Client: The site's most distinctive residue is an exposed methionine, sitting among valines and an isoleucine on a short helix. The target is a pathogenicity island protein from Aerococcus, or possibly one domain of it.

Target sequence: MSNQRLIKNEIANKLKELNHLSFCDIEDIFERFEFDFIKVGTGISFPSNPNVILWTGWNSEATTLLVEVIGEYQLSFKSTEKIVYMVDGKVLPMPLARGFEYPYKTEHWLPTIIVPA

Starting design, an 82-residue minibinder: DYYDYYGLFDDDDEGNAAEREAFIQEIREAVAESEDVEAQQWVADKLLKKILKKKNPKIRAELEKLRAFVLGVIRARLAAMQ

Consultant: Every structure here is computed, and every change in binding is a prediction rather than a measurement. Each trial edits the binder and is compared with the parent sequence, the best design so far.

Client: Binder Lys55 sits in a loop with no steady target contact. In what direction, if any, would Lys55→Thr move binding?

Consultant: No direction; predicted binding stays put. Threonine makes no lasting contact either, so the parent sequence stands.

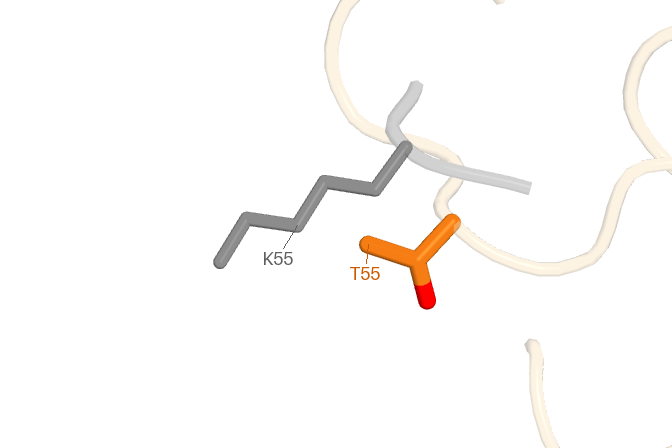
Lys55→Thr, with the old side chain gray and the new one orange; target residues, blue in these close-ups, are too distant to appear. Throughout, dashed lines are the polar contacts of just the one model drawn; the text goes by what most predictions agree on, which may be fewer bonds.

Client: Lys46, in the binder's third helix, forms salt bridges with target Asp25 and Asp88 and lies against Val84. Does Lys46→Phe make the binder stickier?

Consultant: No, far less sticky, by prediction. The ring meets target His20 and Val84 but cannot pair with the aspartates. Binder Lys49 picks up Asp25, which apparently does not compensate.

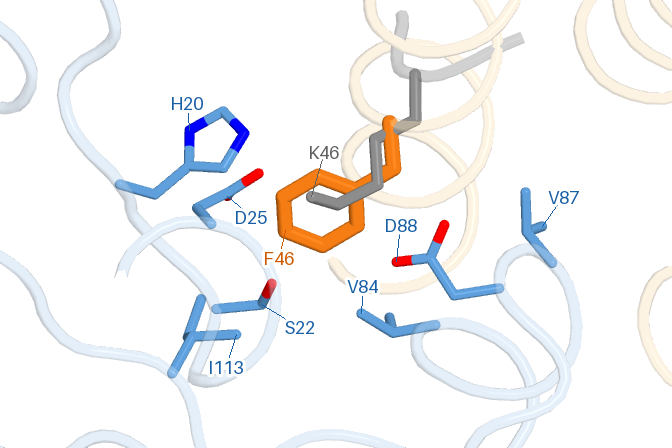
Lys46→Phe beside target His20, Asp25, Val84 and Asp88.

Client: Tyr6, in the first helix, hydrogen-bonds to the backbone of target Asp88 and rests against Gly89 and Lys90. With Tyr6→Glu, should we expect improvement?

Consultant: Yes, improvement is expected, and this becomes the parent sequence. Glutamate still touches Gly89 and Lys90, but loses the hydrogen bond and approaches the like-charged target Asp28. Elsewhere, binder Trp42 reaches target Thr80, and binder Lys46 bonds to Ser22. Perhaps removing the ring lets the binder settle differently; the local contacts don't explain the gain.

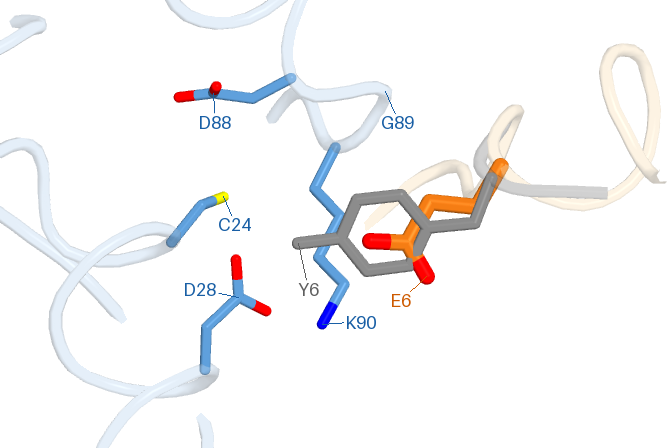
Tyr6→Glu near target Asp28, Asp88, Gly89 and Lys90.

Client: Ala39, in the third helix, touches target Glu81 and Ile83. Which way would Ala39→Leu move binding?

Consultant: Downward, in the prediction. Leucine adds target Val84, but binder Asp36 loses touch with Glu81, and binder Glu6 with Gly89. The larger side chain may wedge the partners into a poorer fit.

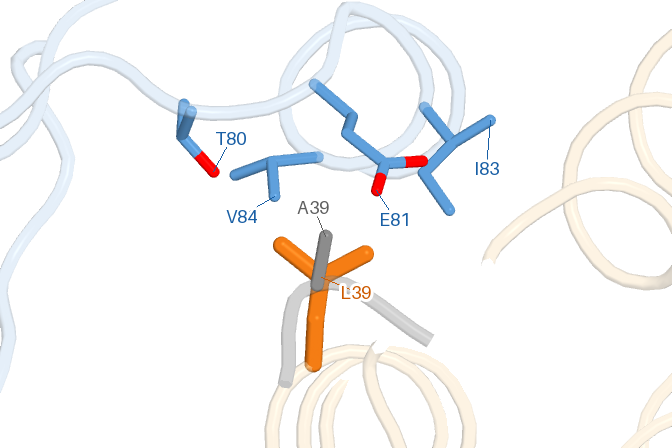
Ala39→Leu against target Glu81, Ile83 and Val84.

Client: Its neighbour Glu38 forms a salt bridge with target Lys78. Does Glu38→Asp make the binder stickier?

Consultant: No, it is modelled as about equally sticky. The shorter aspartate only grazes Lys78, which suggests that the bridge contributes little. The parent sequence keeps glutamate.

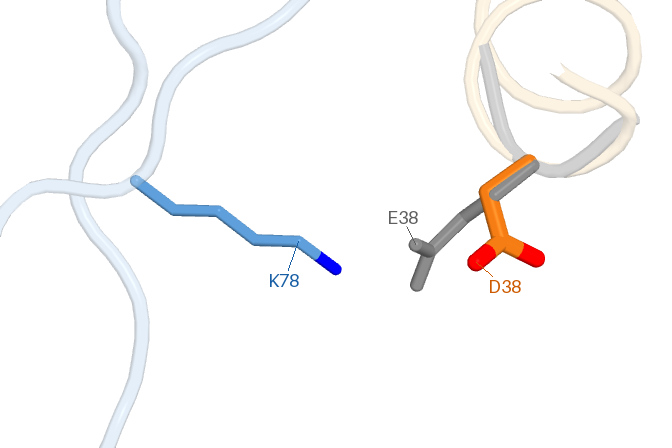
Glu38→Asp near target Lys78.

Client: Asp36, in the loop before the third helix, lies against target Glu81, acid beside acid. Should we expect Asp36→Trp to help?

Consultant: No, expect a large decline. Tryptophan removes the like-charge pairing and spreads over target Ser79, Thr80 and Glu81, while binder Lys46 loses its bond to Ser22. The ring may be too bulky here. Aspartate also often stabilizes the start of a helix, a role that tryptophan fills poorly.

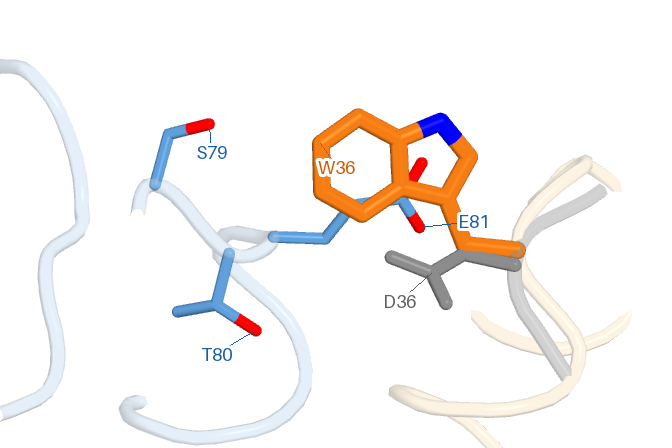
Asp36→Trp alongside target Ser79, Thr80 and Glu81.

Client: Val43, in the third helix, nestles among target Ile83, Val84 and Val87. Where would Val43→Asn take binding?

Consultant: Steeply downward, as computed. Of those partners, asparagine retains only Val87. A polar amide finds no hydrogen-bond partners among such greasy side chains, so burying it is probably costly.

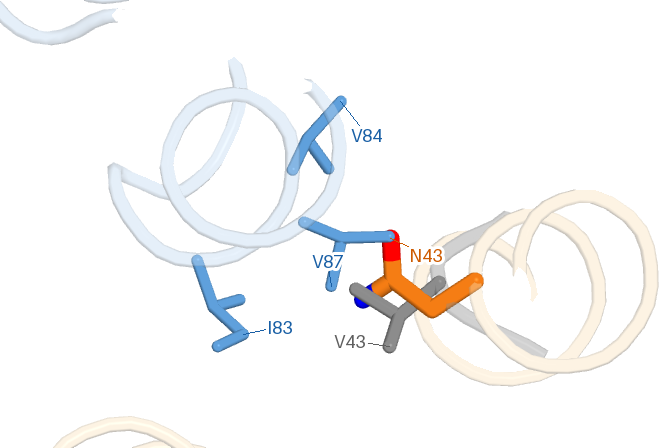
Val43→Asn facing target Ile83, Val84 and Val87.

Client: Ser34, in the loop after the second helix, hydrogen-bonds to target Glu81. Does Ser34→Glu make the binder stickier?

Consultant: No, it is predicted to be much less sticky. Glutamate touches target Glu81 and Ile83, but replaces a hydrogen bond with like charges side by side. Binder Val31 also loses Ile83. Repulsion and crowding are both plausible causes.

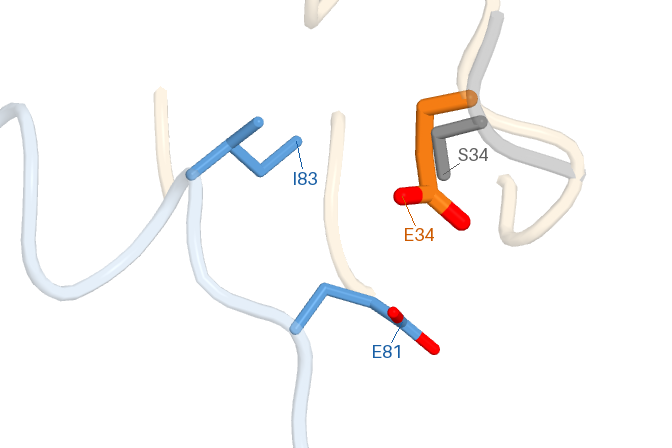
Ser34→Glu beside target Glu81 and Ile83.

Client: In this parent sequence, Lys46 bonds to target Ser22 as well as bridging Asp25 and Asp88. If we introduced Lys46→Met, should we expect improvement?

Consultant: No, expect a sharp decline. Methionine lies against target Val84, Val87 and Asp88, but the polar links vanish. It resembles lysine in shape, so together with the phenylalanine result, this points to the positive charge as what matters.

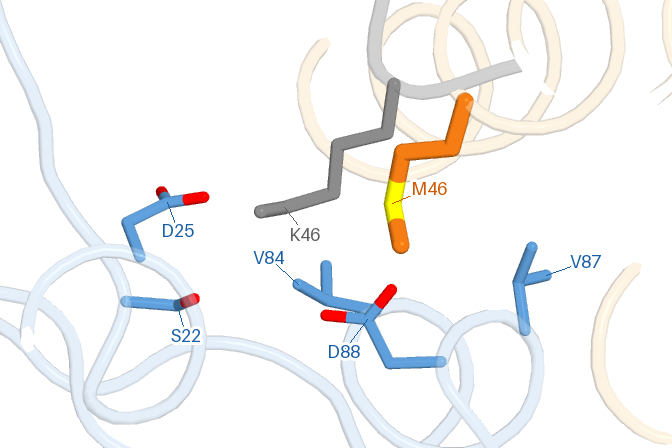
Lys46→Met among target Ser22, Asp25, Val84, Val87 and Asp88.

Client: Trp42, in the third helix, hydrogen-bonds to target His20 and contacts Thr80, Val84 and Ile113. In what direction would Trp42→Ile move binding?

Consultant: Upward, by prediction, so the parent sequence now carries Ile42 along with Glu6. Isoleucine touches just His20 and Val84, without the hydrogen bond. A compact hydrophobic side chain may fit more comfortably than the broad ring, though the contacts alone don't show why.

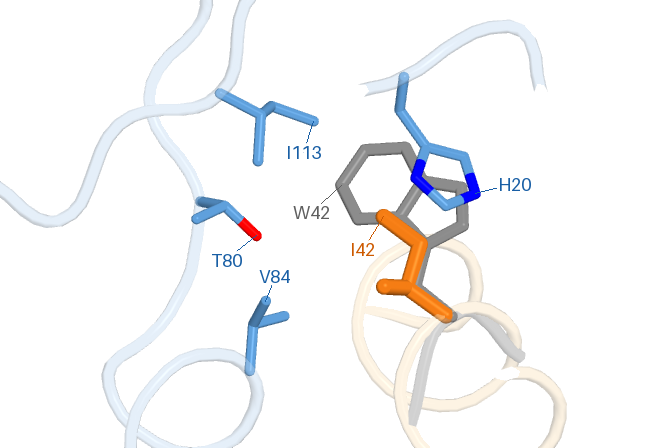
Trp42→Ile near target His20, Thr80, Val84 and Ile113.

Client: Lys55 still has no steady partner on the target. Does Lys55→Thr make this new parent sequence stickier?

Consultant: No, about equally sticky in the prediction. Threonine again stays clear of the target. Binder Lys49 now meets target Leu18, to no evident effect, and Lys55 stays.

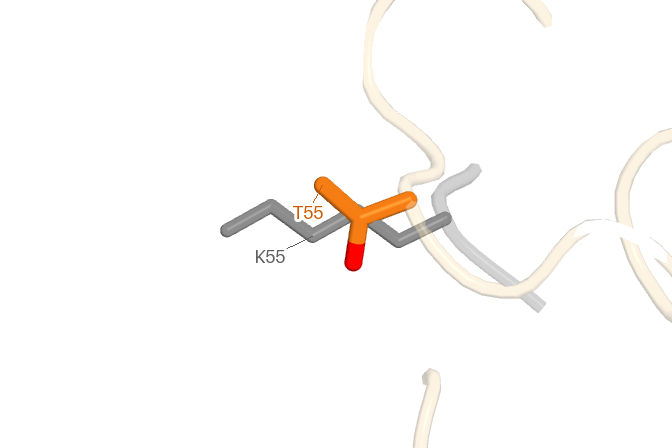
Lys55→Thr, with no target residue close enough to draw.

Client: Lys50, in the third helix, leans on target Val87 and hydrogen-bonds to its backbone. Should we expect Lys50→Val to improve things?

Consultant: No, expect a decline. Valine makes no stable target contact. It is probably too short to reach, and its side chain cannot donate a hydrogen bond.

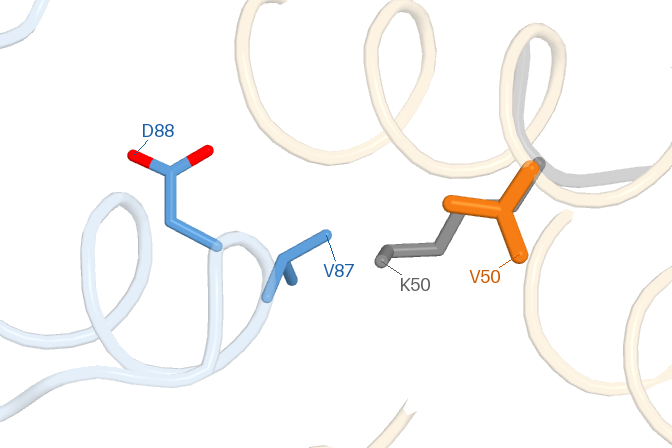
Lys50→Val opposite target Val87 and Asp88.

Client: Glu38 still has its salt bridge to target Lys78. Which way would Glu38→Gln move binding?

Consultant: Neither way; computed binding holds level. Glutamine hydrogen-bonds to Lys78 instead. As with aspartate, a full salt bridge seems dispensable, and the parent sequence is unchanged.

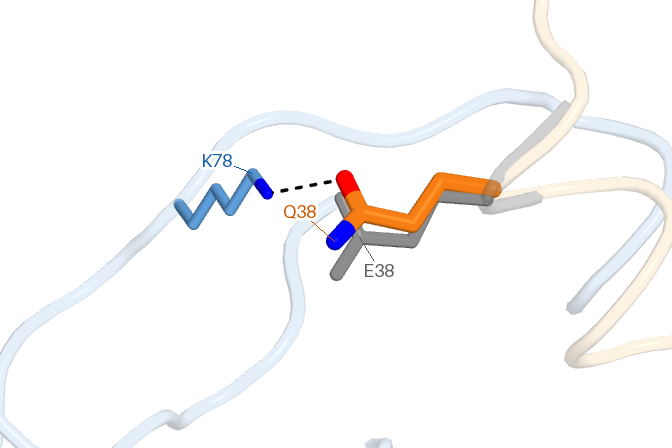
Glu38→Gln beside target Lys78.

Client: Asp1, at the binder's tip, touches target Val40 and Thr56 and hydrogen-bonds to the backbone of Gly41. Does Asp1→Ser make the binder stickier?

Consultant: No, predicted stickiness is much the same. Serine gives up those contacts for a backbone hydrogen bond with Thr56. A chain end can probably settle in several ways, and Asp1 remains.

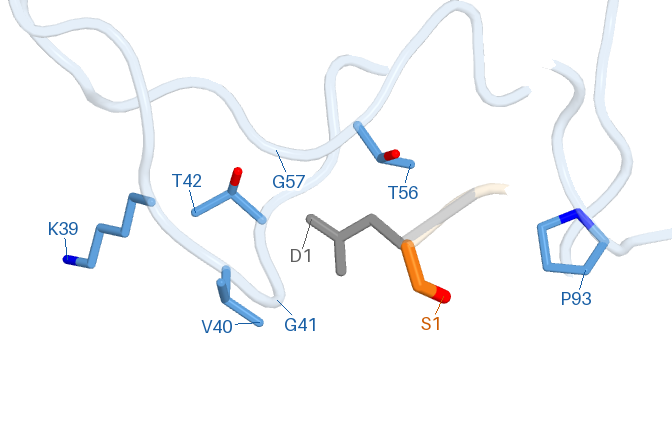
Asp1→Ser near target Val40, Gly41 and Thr56.

Client: Lys49, in the third helix, has no steady target contact in the parent sequence. Should we expect improvement from Lys49→Arg?

Consultant: No, expect no meaningful change. Arginine reaches target Leu18 and forms a salt bridge with Asp25. That aspartate already pairs with binder Lys46, so another partner may add little. The edit is not kept.

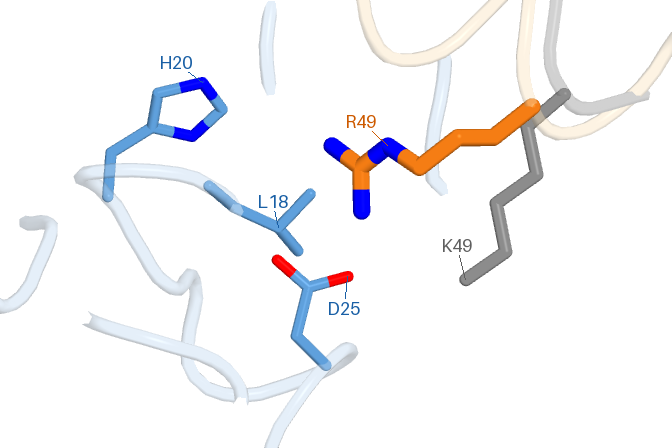
Lys49→Arg with target Leu18, His20 and Asp25.

Client: Lys50 rests on target Val87 and bonds to its backbone. In what direction would Lys50→Arg move binding?

Consultant: None; predicted binding stays put, and lysine is retained. Arginine hydrogen-bonds to the backbone of target Val87 and Asp88. Set beside the valine result, this suggests the position needs a long hydrogen-bond donor.

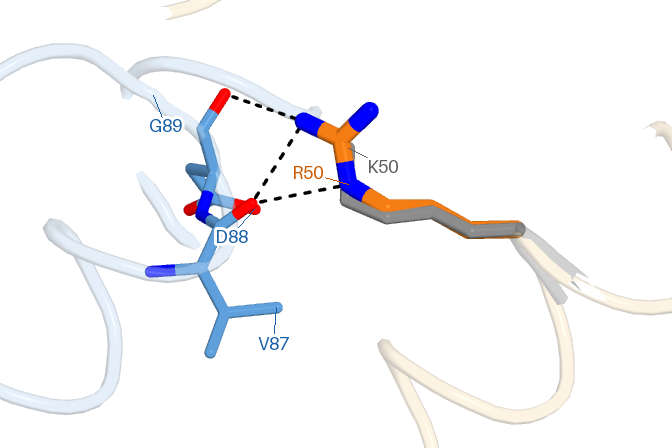
Lys50→Arg near target Val87, Asp88 and Gly89.

Client: Asp4, just before the first helix, only brushes target Gly89. Does Asp4→Asn make the binder stickier?

Consultant: No, it is modelled as about equally sticky. Asparagine skims target Gly89 and Lys90, probably too lightly for the lost charge to matter. The parent sequence keeps Asp4.

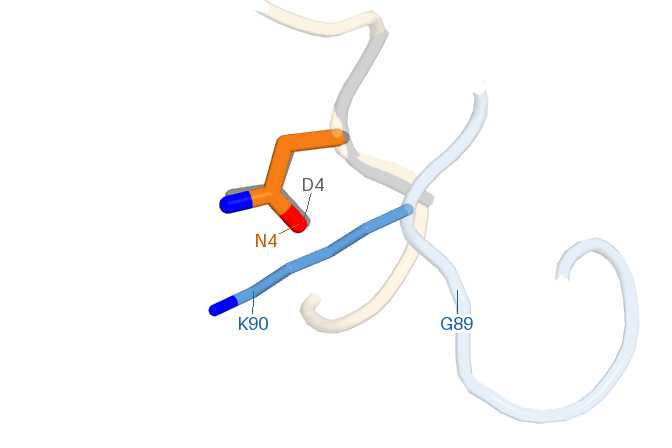
Asp4→Asn near target Gly89 and Lys90.

Client: Glu6 now touches only target Gly89. If we introduced Glu6→Met, should we expect improvement?

Consultant: No, expect little difference, so Glu6 stays. Methionine lies along target Gly89 and Lys90. Since an uncharged side chain does as well, the earlier gain probably owes more to removing tyrosine than to adding an acid.

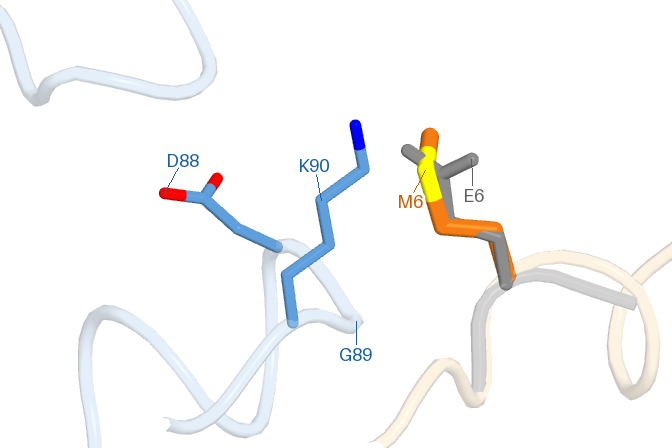
Glu6→Met alongside target Asp88, Gly89 and Lys90.

Client: Ile42 sits against target His20 and Val84. Which way would Ile42→Val move binding?

Consultant: Neither way, as computed. Valine keeps both partners, and binder Asp45 gains a hydrogen bond to His20. Either compact, branched side chain seems to suit the spot, and isoleucine stays.

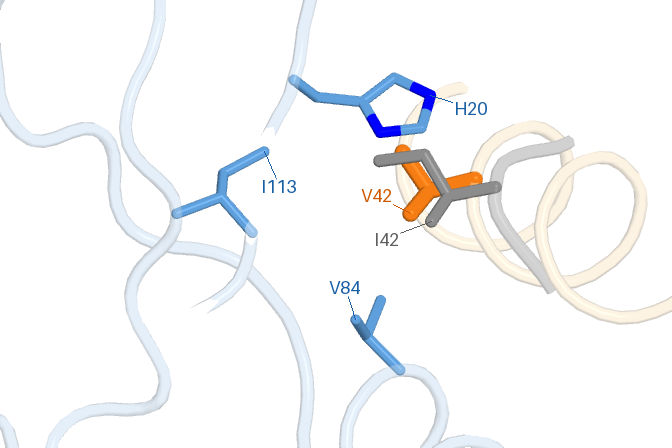
Ile42→Val near target His20, Val84 and Ile113.

Client: Which design is best overall?

Consultant: The one carrying Tyr6→Glu and Trp42→Ile. It is predicted to bind far better than the starting design, and its modelled interface is confident.

Final sequence: DYYDYEGLFDDDDEGNAAEREAFIQEIREAVAESEDVEAQQIVADKLLKKILKKKNPKIRAELEKLRAFVLGVIRARLAAMQ

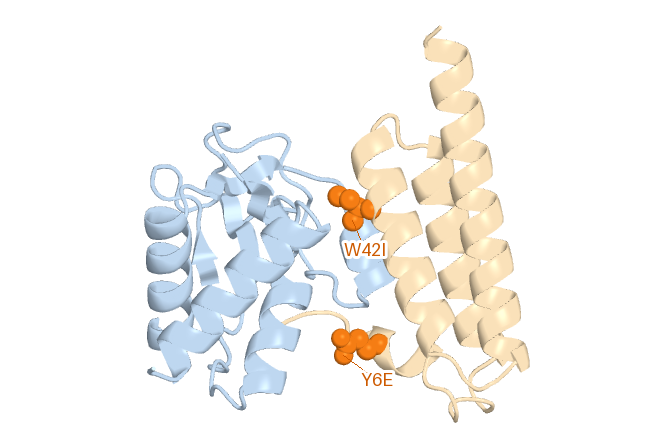
The final complex, target pale blue and binder pale orange, with the side chains that differ from the start as orange spheres.

Client: What does this target want from a binder?

Consultant: The predictions favor hydrophobic cover for target Ile83, Val84, Met86 and Val87, with binder Val43 at the centre. Binder Phe23, Ile27, Ala30, Val31 and Leu47 complete that cover, while Tyr3 and Tyr5 make backbone hydrogen bonds with target Val91 and Gly89, though no trial tests these positions.

Around that core, they favor a positive charge at binder position 46 for target Asp25 and Asp88, and lysine or arginine at 50 for the backbone of Val87. Position 42 suits isoleucine or valine over tryptophan, and position 6 does better without tyrosine. Small residues fare best near target Glu81: the binder's Ser34, Asp36 and Ala39. Binder positions 1, 4, 38, 49 and 55 tolerate the edits tried.

The predictions argue against a polar side chain at 43, an uncharged one at 46, a short hydrophobic one at 50, glutamate at 34, and extra bulk at 36 or 39, even where that bulk adds contacts.